# Shaping a nanobody against a PTS EIIA protein

## The starting interface

The starting design was a nanobody (VHH) placed against a PTS EIIA type-2 domain-containing protein from Marinilactibacillus.

Target sequence: MERDGTKALRKYVEVSFSNFNTDKMKLIEEIAEVISIWLDNESDAQTIAKGIKEREALSTTGFGNGFAIPHGKIEGLESPILAVFKLEKEVEWDSLDDEAITQLFIILVPVDEAQDTHLALLSTLSYHLMDEEVQRKINEITENEEMNRFIEMIFKKGR

Starting nanobody: QVQLVESGGGLVQAGGSLRLSCAASGRILSTDVIGWFRQAPGKEREIVGAIIWSGVSAYYADSVRGRVTISRDYAQNTVYLQMNSLKPEDTAVYYCAAMSLAVFLSQEGLDENAYWGQGTQVTVSS

Structure prediction before any mutation:
Amino acid sequence: MERDGTKALRKYVEVSFSNFNTDKMKLIEEIAEVISIWLDNESDAQTIAKGIKEREALSTTGFGNGFAIPHGKIEGLESPILAVFKLEKEVEWDSLDDEAITQLFIILVPVDEAQDTHLALLSTLSYHLMDEEVQRKINEITENEEMNRFIEMIFKKGR
Amino acid sequence: QVQLVESGGGLVQAGGSLRLSCAASGRILSTDVIGWFRQAPGKEREIVGAIIWSGVSAYYADSVRGRVTISRDYAQNTVYLQMNSLKPEDTAVYYCAAMSLAVFLSQEGLDENAYWGQGTQVTVSS
Repeated sequence: MERDGTKALRKYVEVSFSNFNTDKMKLIEEIAEVISIWLDNESDAQTIAKGIKEREALSTTGFGNGFAIPHGKIEGLESPILAVFKLEKEVEWDSLDDEAITQLFIILVPVDEAQDTHLALLSTLSYHLMDEEVQRKINEITENEEMNRFIEMIFKKGR
Repeated sequence: QVQLVESGGGLVQAGGSLRLSCAASGRILSTDVIGWFRQAPGKEREIVGAIIWSGVSAYYADSVRGRVTISRDYAQNTVYLQMNSLKPEDTAVYYCAAMSLAVFLSQEGLDENAYWGQGTQVTVSS
């Protein structure tokens, strides 16, 4: 357990996800099913999808070059998670640069998680994902273990 | 650190056009998000659209998509909102705001974590 008062960030990755859907809301349901399985139903898929959809309804989480950071506050979740998907099919996301998404970095936090912690996770991740060299490396990664190590390196650096 | 001033509001007839300006004094980082928001009487503030300062395209809310365009002028440090085919339901105070990408993504604490202009009134008569 880390001394700075943050819970350990649990990570789950799938760098070769064969998505069925190219519609944003249906894709959110599709990935929520996978995440619920990864979490051994700690939170069910419907609850996960609801949390992500509620945030996405406010404005886009797609910020450029095929990347988005969907996120939400999830009932029943024990600690924060990062779920990473590299999609085989592009998905429309109404991104800030008007491009379709193939890279999803999903942050889920417990409903009682402190706002400062949630914002810090988003800040660290978005800072690095805006870096074109980081984007290029992520695009080149084809193995789940390699992605896990790369993400660990990013969060060790912080900002 | 940055101050924003909106201008260009006014009274316009339905079907008309209006161009709003958001002039910034101070530094806008290339990765900052500049957004246009509006608030009608008795309603919550809502996004109209947003751009990344260095970006080439913009996001638009569904309610205005196809009728508005966001652009910017780097030399004048200004962002514009061109509004066409205006409807009475577009009547609102329009605000521009500057924020980090993380603040934009969070959609929480915008009042205290973004820099806001004072707003400009747009009134669309039937």

All structures and binding effects here were computed, so experiments might tell a different story. Numbering runs sequentially along each chain, and residues belong to the nanobody unless marked as the target's.

CDR3 supplied much of the interface. L105 rested on target T61 and made backbone hydrogen bonds to target R55 and H71, while E108 formed a salt bridge with target K73. F104 and CDR2 residue Y59 lay against target S59 and L96. T31 in CDR1, I52 in CDR2 and L101 in CDR3 gathered around target M130.

Each variant was compared with the parent sequence, meaning the best design up to that point.

## CDR1 and the middle of CDR3

The first variant combined T to L at position 31 with L to E at position 105, and predicted binding was greatly reduced. T31 had touched target M130 and L105 target T61, but the variant could not be placed reliably, leaving its contacts unknown. Burying a charge in leucine's place may have been costly, though neither swap was tested alone.

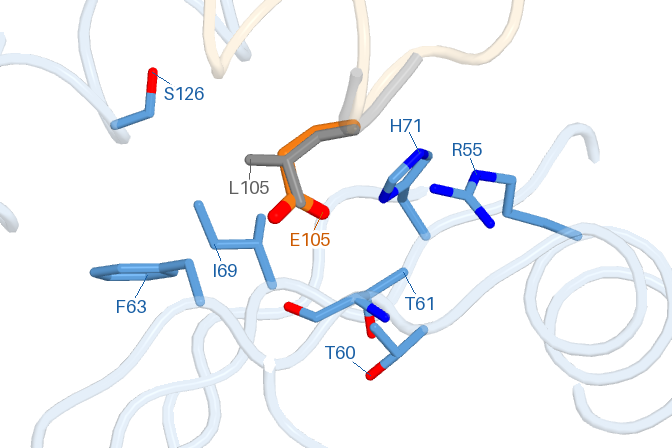
L to E at position 105, with the old side chain in gray, the new one in orange, and target residues including R55, T61 and H71 in blue. Dashes in these pictures mark polar contacts in a single prediction; the text goes by what most predictions agree on, which may be fewer bonds.

T to H at position 31 with L to H at position 105 also reduced predicted binding sharply. Again no trustworthy pose emerged. Histidine's polar ring may have been a poor substitute for leucine beside target T61, but position 31 could share the blame.

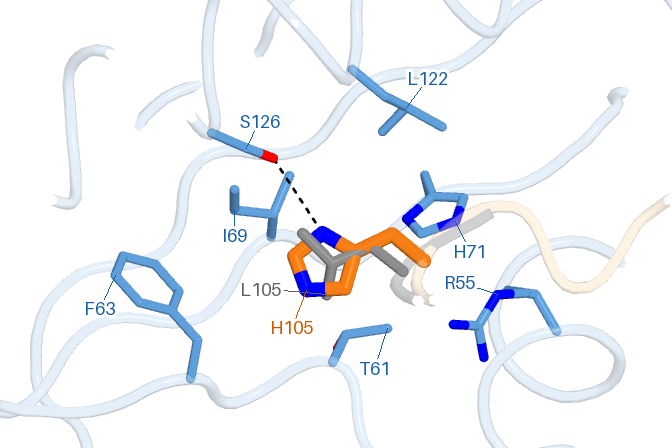
L to H at position 105, near target R55, T61, F63 and H71.

With Q to M at position 107, predicted binding improved. Glutamine had lain against target R55 and L58 and hydrogen-bonded to target S59. Methionine gave up that bond but touched the same residues, and F104 gained contact with target T60. A flexible, nonpolar chain apparently suited this surface better than an amide. This variant became the parent sequence.

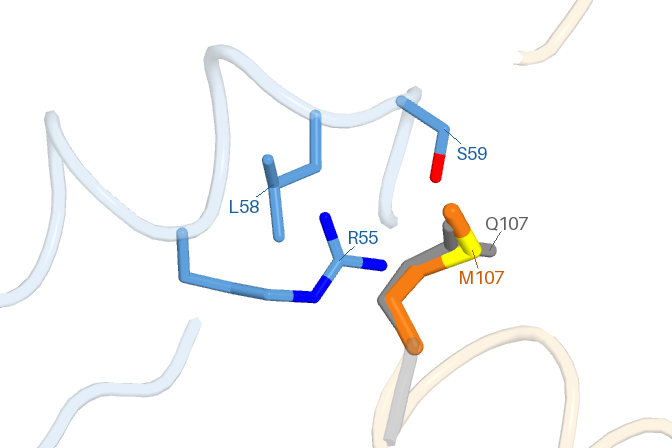
Q to M at position 107, beside target R55, L58 and S59.

Swapping T to V at position 31 reduced predicted binding. Threonine had leaned on target M130, whereas valine found no lasting contact and D32 met the methionine instead. Since threonine and valine are similar in size, the hydroxyl may have helped position the loop.

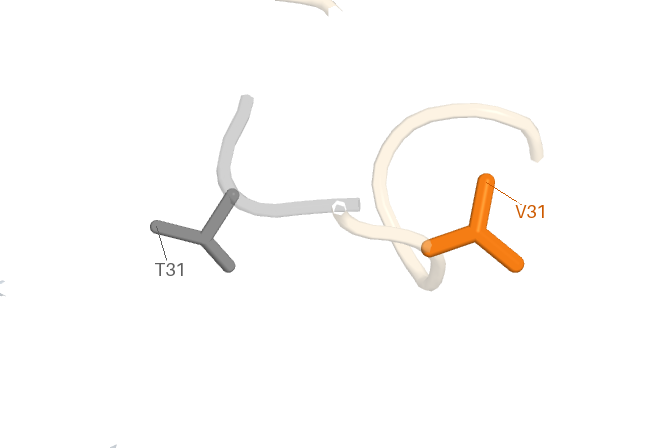
T to V at position 31, with the old binder laid onto the new pose and no target residue near enough to draw.

Next came A to S at position 102 with L to F at position 105, which left predicted binding much reduced. A102 had sat against target L122 and S123, but the variant gave no dependable pose for comparison. A rigid ring may have crowded the leucine site, although serine's effect could not be separated out.

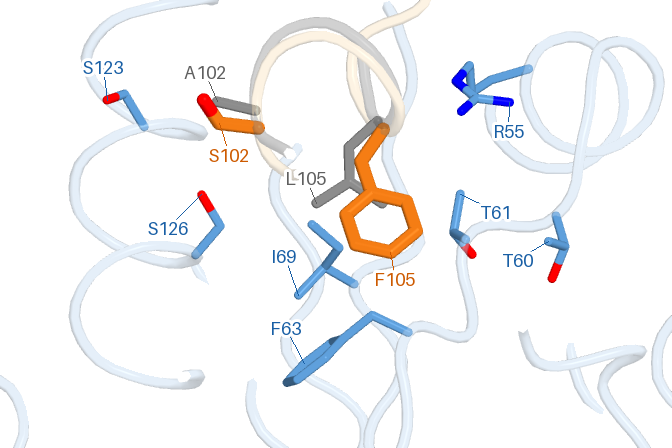
L to F at position 105 and A to S at position 102, with target T61, F63 and S123 among the residues shown.

## CDR2 and CDR3 around target L96 and T61

A to V at position 58 strongly reduced predicted binding. Both residues only grazed target L96. S57 gained a hydrogen bond to the backbone of target D97, but framework residue I47 lost target S59 and F104 lost target T60. The branched side chain may have pushed its neighbours out of position.

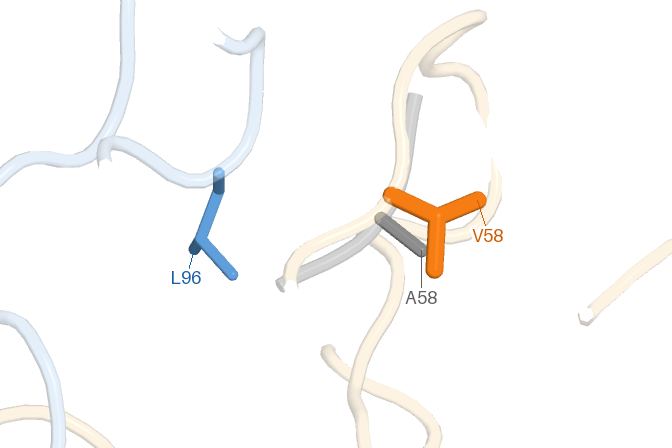
A to V at position 58, near target L96.

When V to Q at position 103 was paired with L to M at position 105, predicted binding was greatly reduced. Methionine kept the backbone bonds and the contact with target T61. Glutamine, however, only brushed target L119, where valine had fitted closely, and F104 lost target T60. Looser nonpolar packing was a plausible cause, and either swap could have contributed.

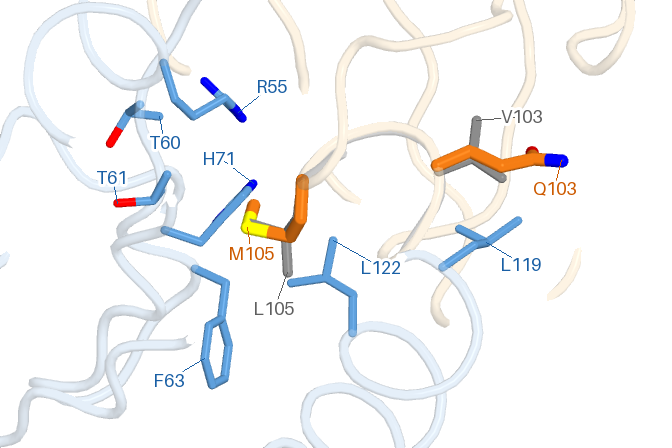
L to M at position 105 and V to Q at position 103, near target R55, T61, H71 and L119.

F to T at position 104 together with L to Y at position 105 reduced predicted binding severely. F104 had covered target S59, T60 and L96, and no reliable arrangement was found for the variant. Removing a ring at one position and adding one next door probably spoiled the loop's fit.

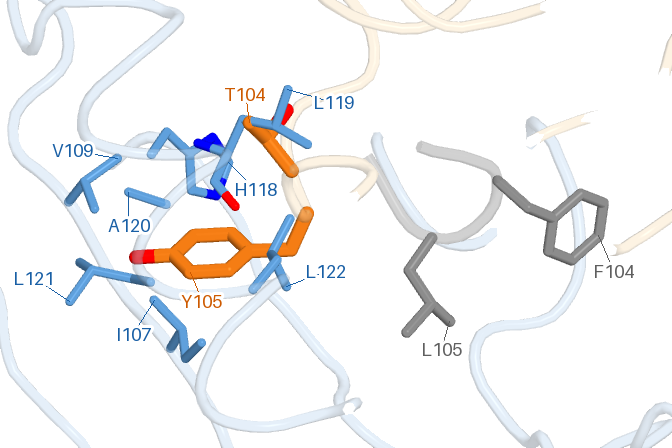
L to Y at position 105 and F to T at position 104, laid onto the earlier design's pose near target H118, L119 and L122.

I to L at position 52 improved predicted binding. In the parent sequence, isoleucine had rested on target L96, while leucine settled against target M130. The two differ only in where they branch, so shape was the likely explanation. L52 was carried forward alongside M107.

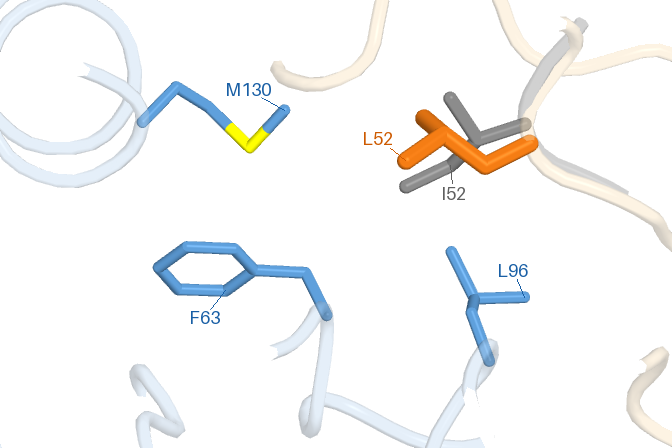
I to L at position 52, among target F63, L96 and M130.

On its own, L to N at position 105 greatly reduced predicted binding. The backbone bonds to target R55 and H71 survived, but the contact with target T61 disappeared. This isolated swap suggested that leucine's nonpolar side chain mattered in its own right.

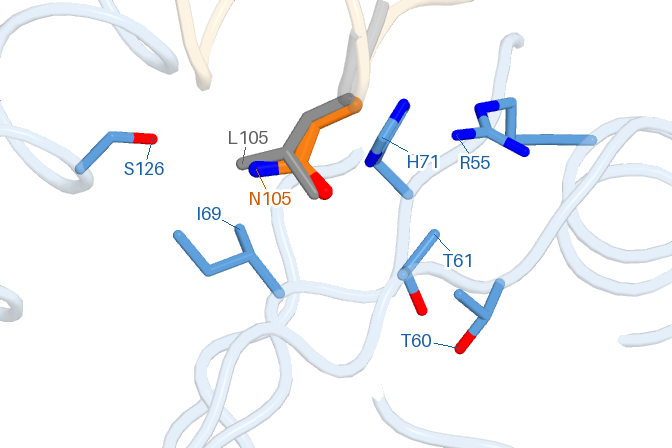
L to N at position 105, near target R55, T61 and H71.

## The salt bridge and the nonpolar contacts

After E to D at position 108, predicted binding was essentially unchanged. The shorter acid still formed the salt bridge with target K73, so its exact reach seemed unimportant. The parent sequence kept E108.

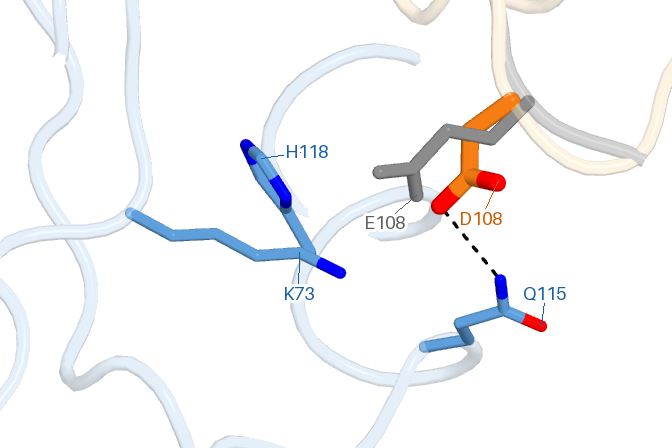
E to D at position 108, with target K73, Q115 and H118.

F to Y at position 104 likewise left predicted binding about the same. The ring still covered target S59, T60 and L96, and tyrosine added hydrogen bonds to target S59 and the target T60 backbone. However, the backbone bond that F104 now made to target R55 was lost, and contacts shifted elsewhere. Gains and losses may have cancelled, and F104 stayed.

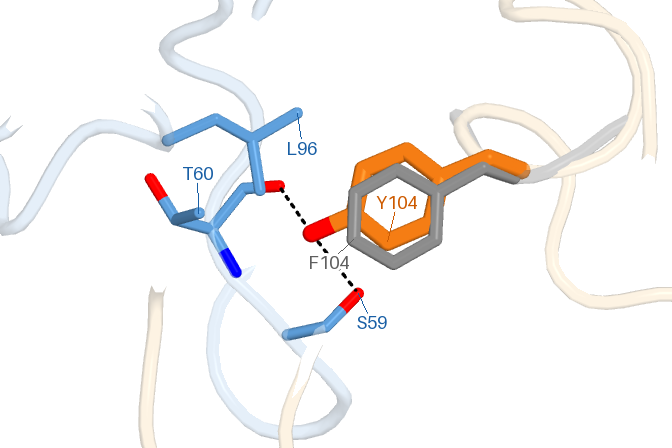
F to Y at position 104, beside target S59, T60 and L96.

With L to E at position 52, predicted binding was heavily reduced. The side chain moved from target M130 to target L96, and D32 replaced T31 against the methionine. A carboxylate is costly to strip of water, and these nonpolar neighbours probably offered little in return.

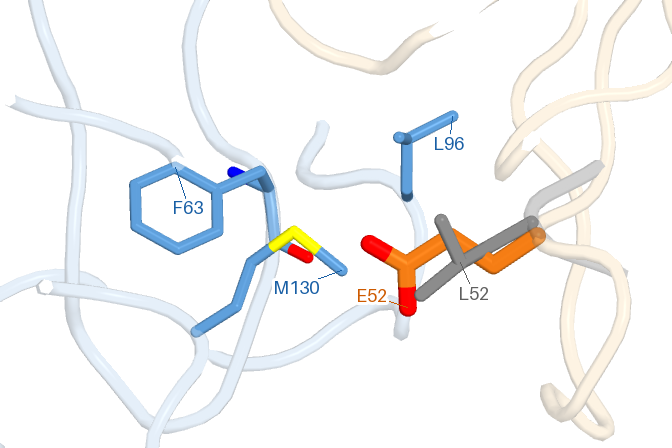
L to E at position 52, among target F63, L96 and M130.

Combining A to S at position 102 with E to N at position 108 reduced predicted binding. Serine kept alanine's contact with target S123, but asparagine lost the salt bridge and only skimmed target Q115. T31 and L52 also left target M130. The missing charge pair may have contributed, though this variant did not isolate it.

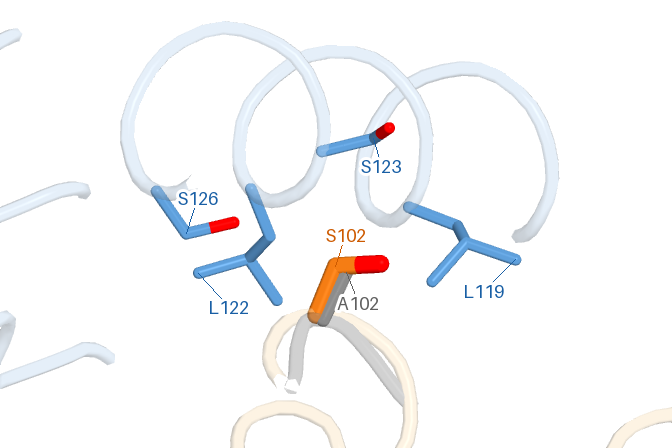
A to S at position 102, near target L119, L122, S123 and S126.

## The helix around target L119 and the surrounding contacts

S to F at position 106 with N to L at position 113 improved predicted binding. Serine had made only glancing contact with target R55, H71, L119 and L122, whereas phenylalanine lay along target Q115, H118, L119 and L122. Leucine settled on target L119, which asparagine had scarcely reached. Although M107 lost target S59, fuller coverage of this largely nonpolar helix face probably outweighed that. Both swaps entered the parent sequence, their separate shares unknown.

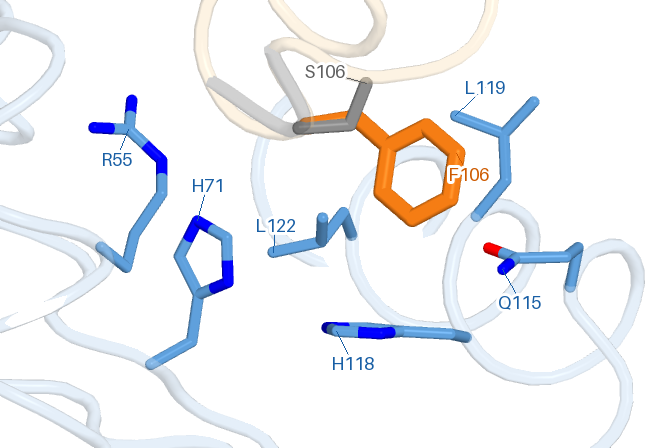
S to F at position 106, beside target Q115, H118, L119 and L122.

Y to M at position 59 reduced predicted binding. Methionine kept contact with target S59 and T60 but exchanged target D94 for target L96. Tyrosine's flat ring and hydroxyl may have better matched this fairly polar patch.

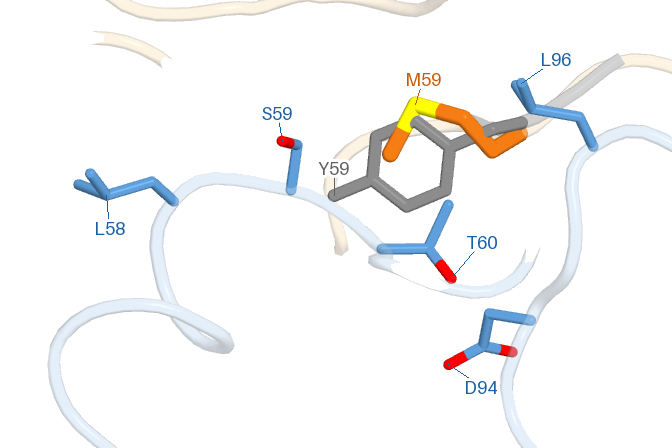
Y to M at position 59, near target S59, T60, D94 and L96.

For E to W at position 108, predicted binding was roughly unchanged. Glutamate's salt bridge to target K73 and hydrogen bond to target Q115 gave way to broad contact with target R55, L58, H71, K73 and H118. Elsewhere, L105 and F106 gained contacts, while D62 approached the like-charged target D94. Added packing seemed only to offset the costs, and E108 was retained.

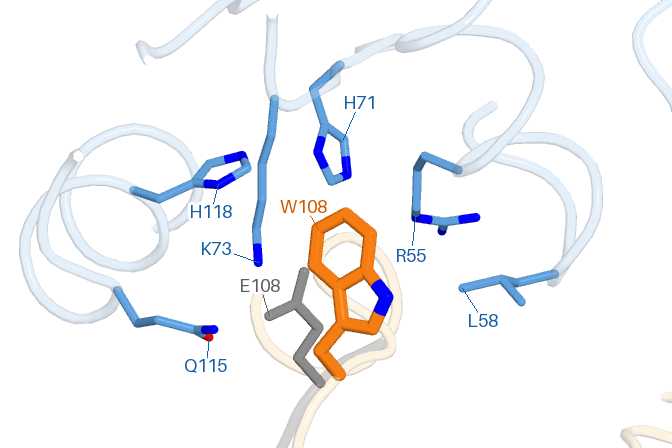
E to W at position 108, among target R55, L58, H71, K73 and H118.

Changing V to N at position 33 reduced predicted binding. Valine had lightly touched target L96, and asparagine held no steady contact. T31 lost target M130, although Y59 and L105 gained contacts. Valine may have served mainly to support CDR1.

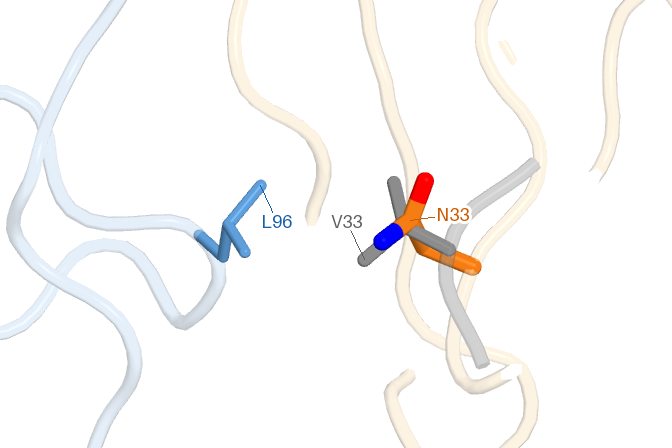
V to N at position 33, near target L96.

## The whole interface

The best design carried I to L at position 52, S to F at position 106, Q to M at position 107 and N to L at position 113. Its predicted binding was greatly improved over the start, and its interface was modelled with confidence.

Final nanobody: QVQLVESGGGLVQAGGSLRLSCAASGRILSTDVIGWFRQAPGKEREIVGAILWSGVSAYYADSVRGRVTISRDYAQNTVYLQMNSLKPEDTAVYYCAAMSLAVFLFMEGLDELAYWGQGTQVTVSS

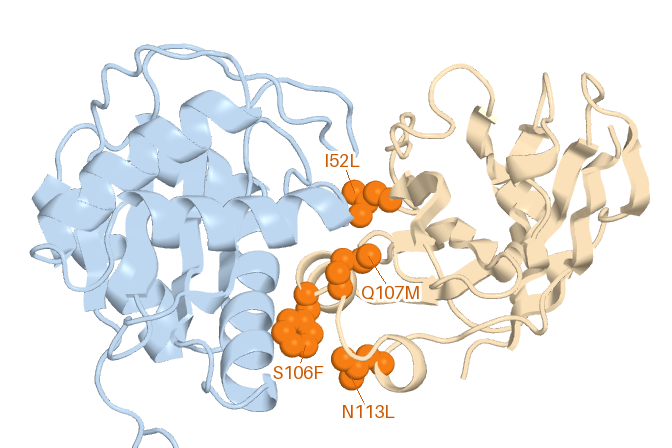
The final complex, with the target in pale blue, the binder in pale orange and side chains that differ from the start as orange spheres.

The predictions favored a binder built around L105, with its side chain on target T61 and its backbone bonded to target R55 and H71. Around it they favored nonpolar side chains: L52 at target M130, M107 along target R55 and L58, and F106 with L113 on the helix bearing target L119. Aromatic rings suited the area around target S59 and T60, with tyrosine at position 59 and either phenylalanine or tyrosine at 104. Position 108 accepted either acid, or tryptophan's broad packing.

The predictions argued against replacing L105, since every variant that did so fared far worse, though only asparagine was tested alone. They also disfavored an acid at position 52 and the swaps tried at T31, V33 and A58, a reminder that residues with little direct contact may still hold the loops in place.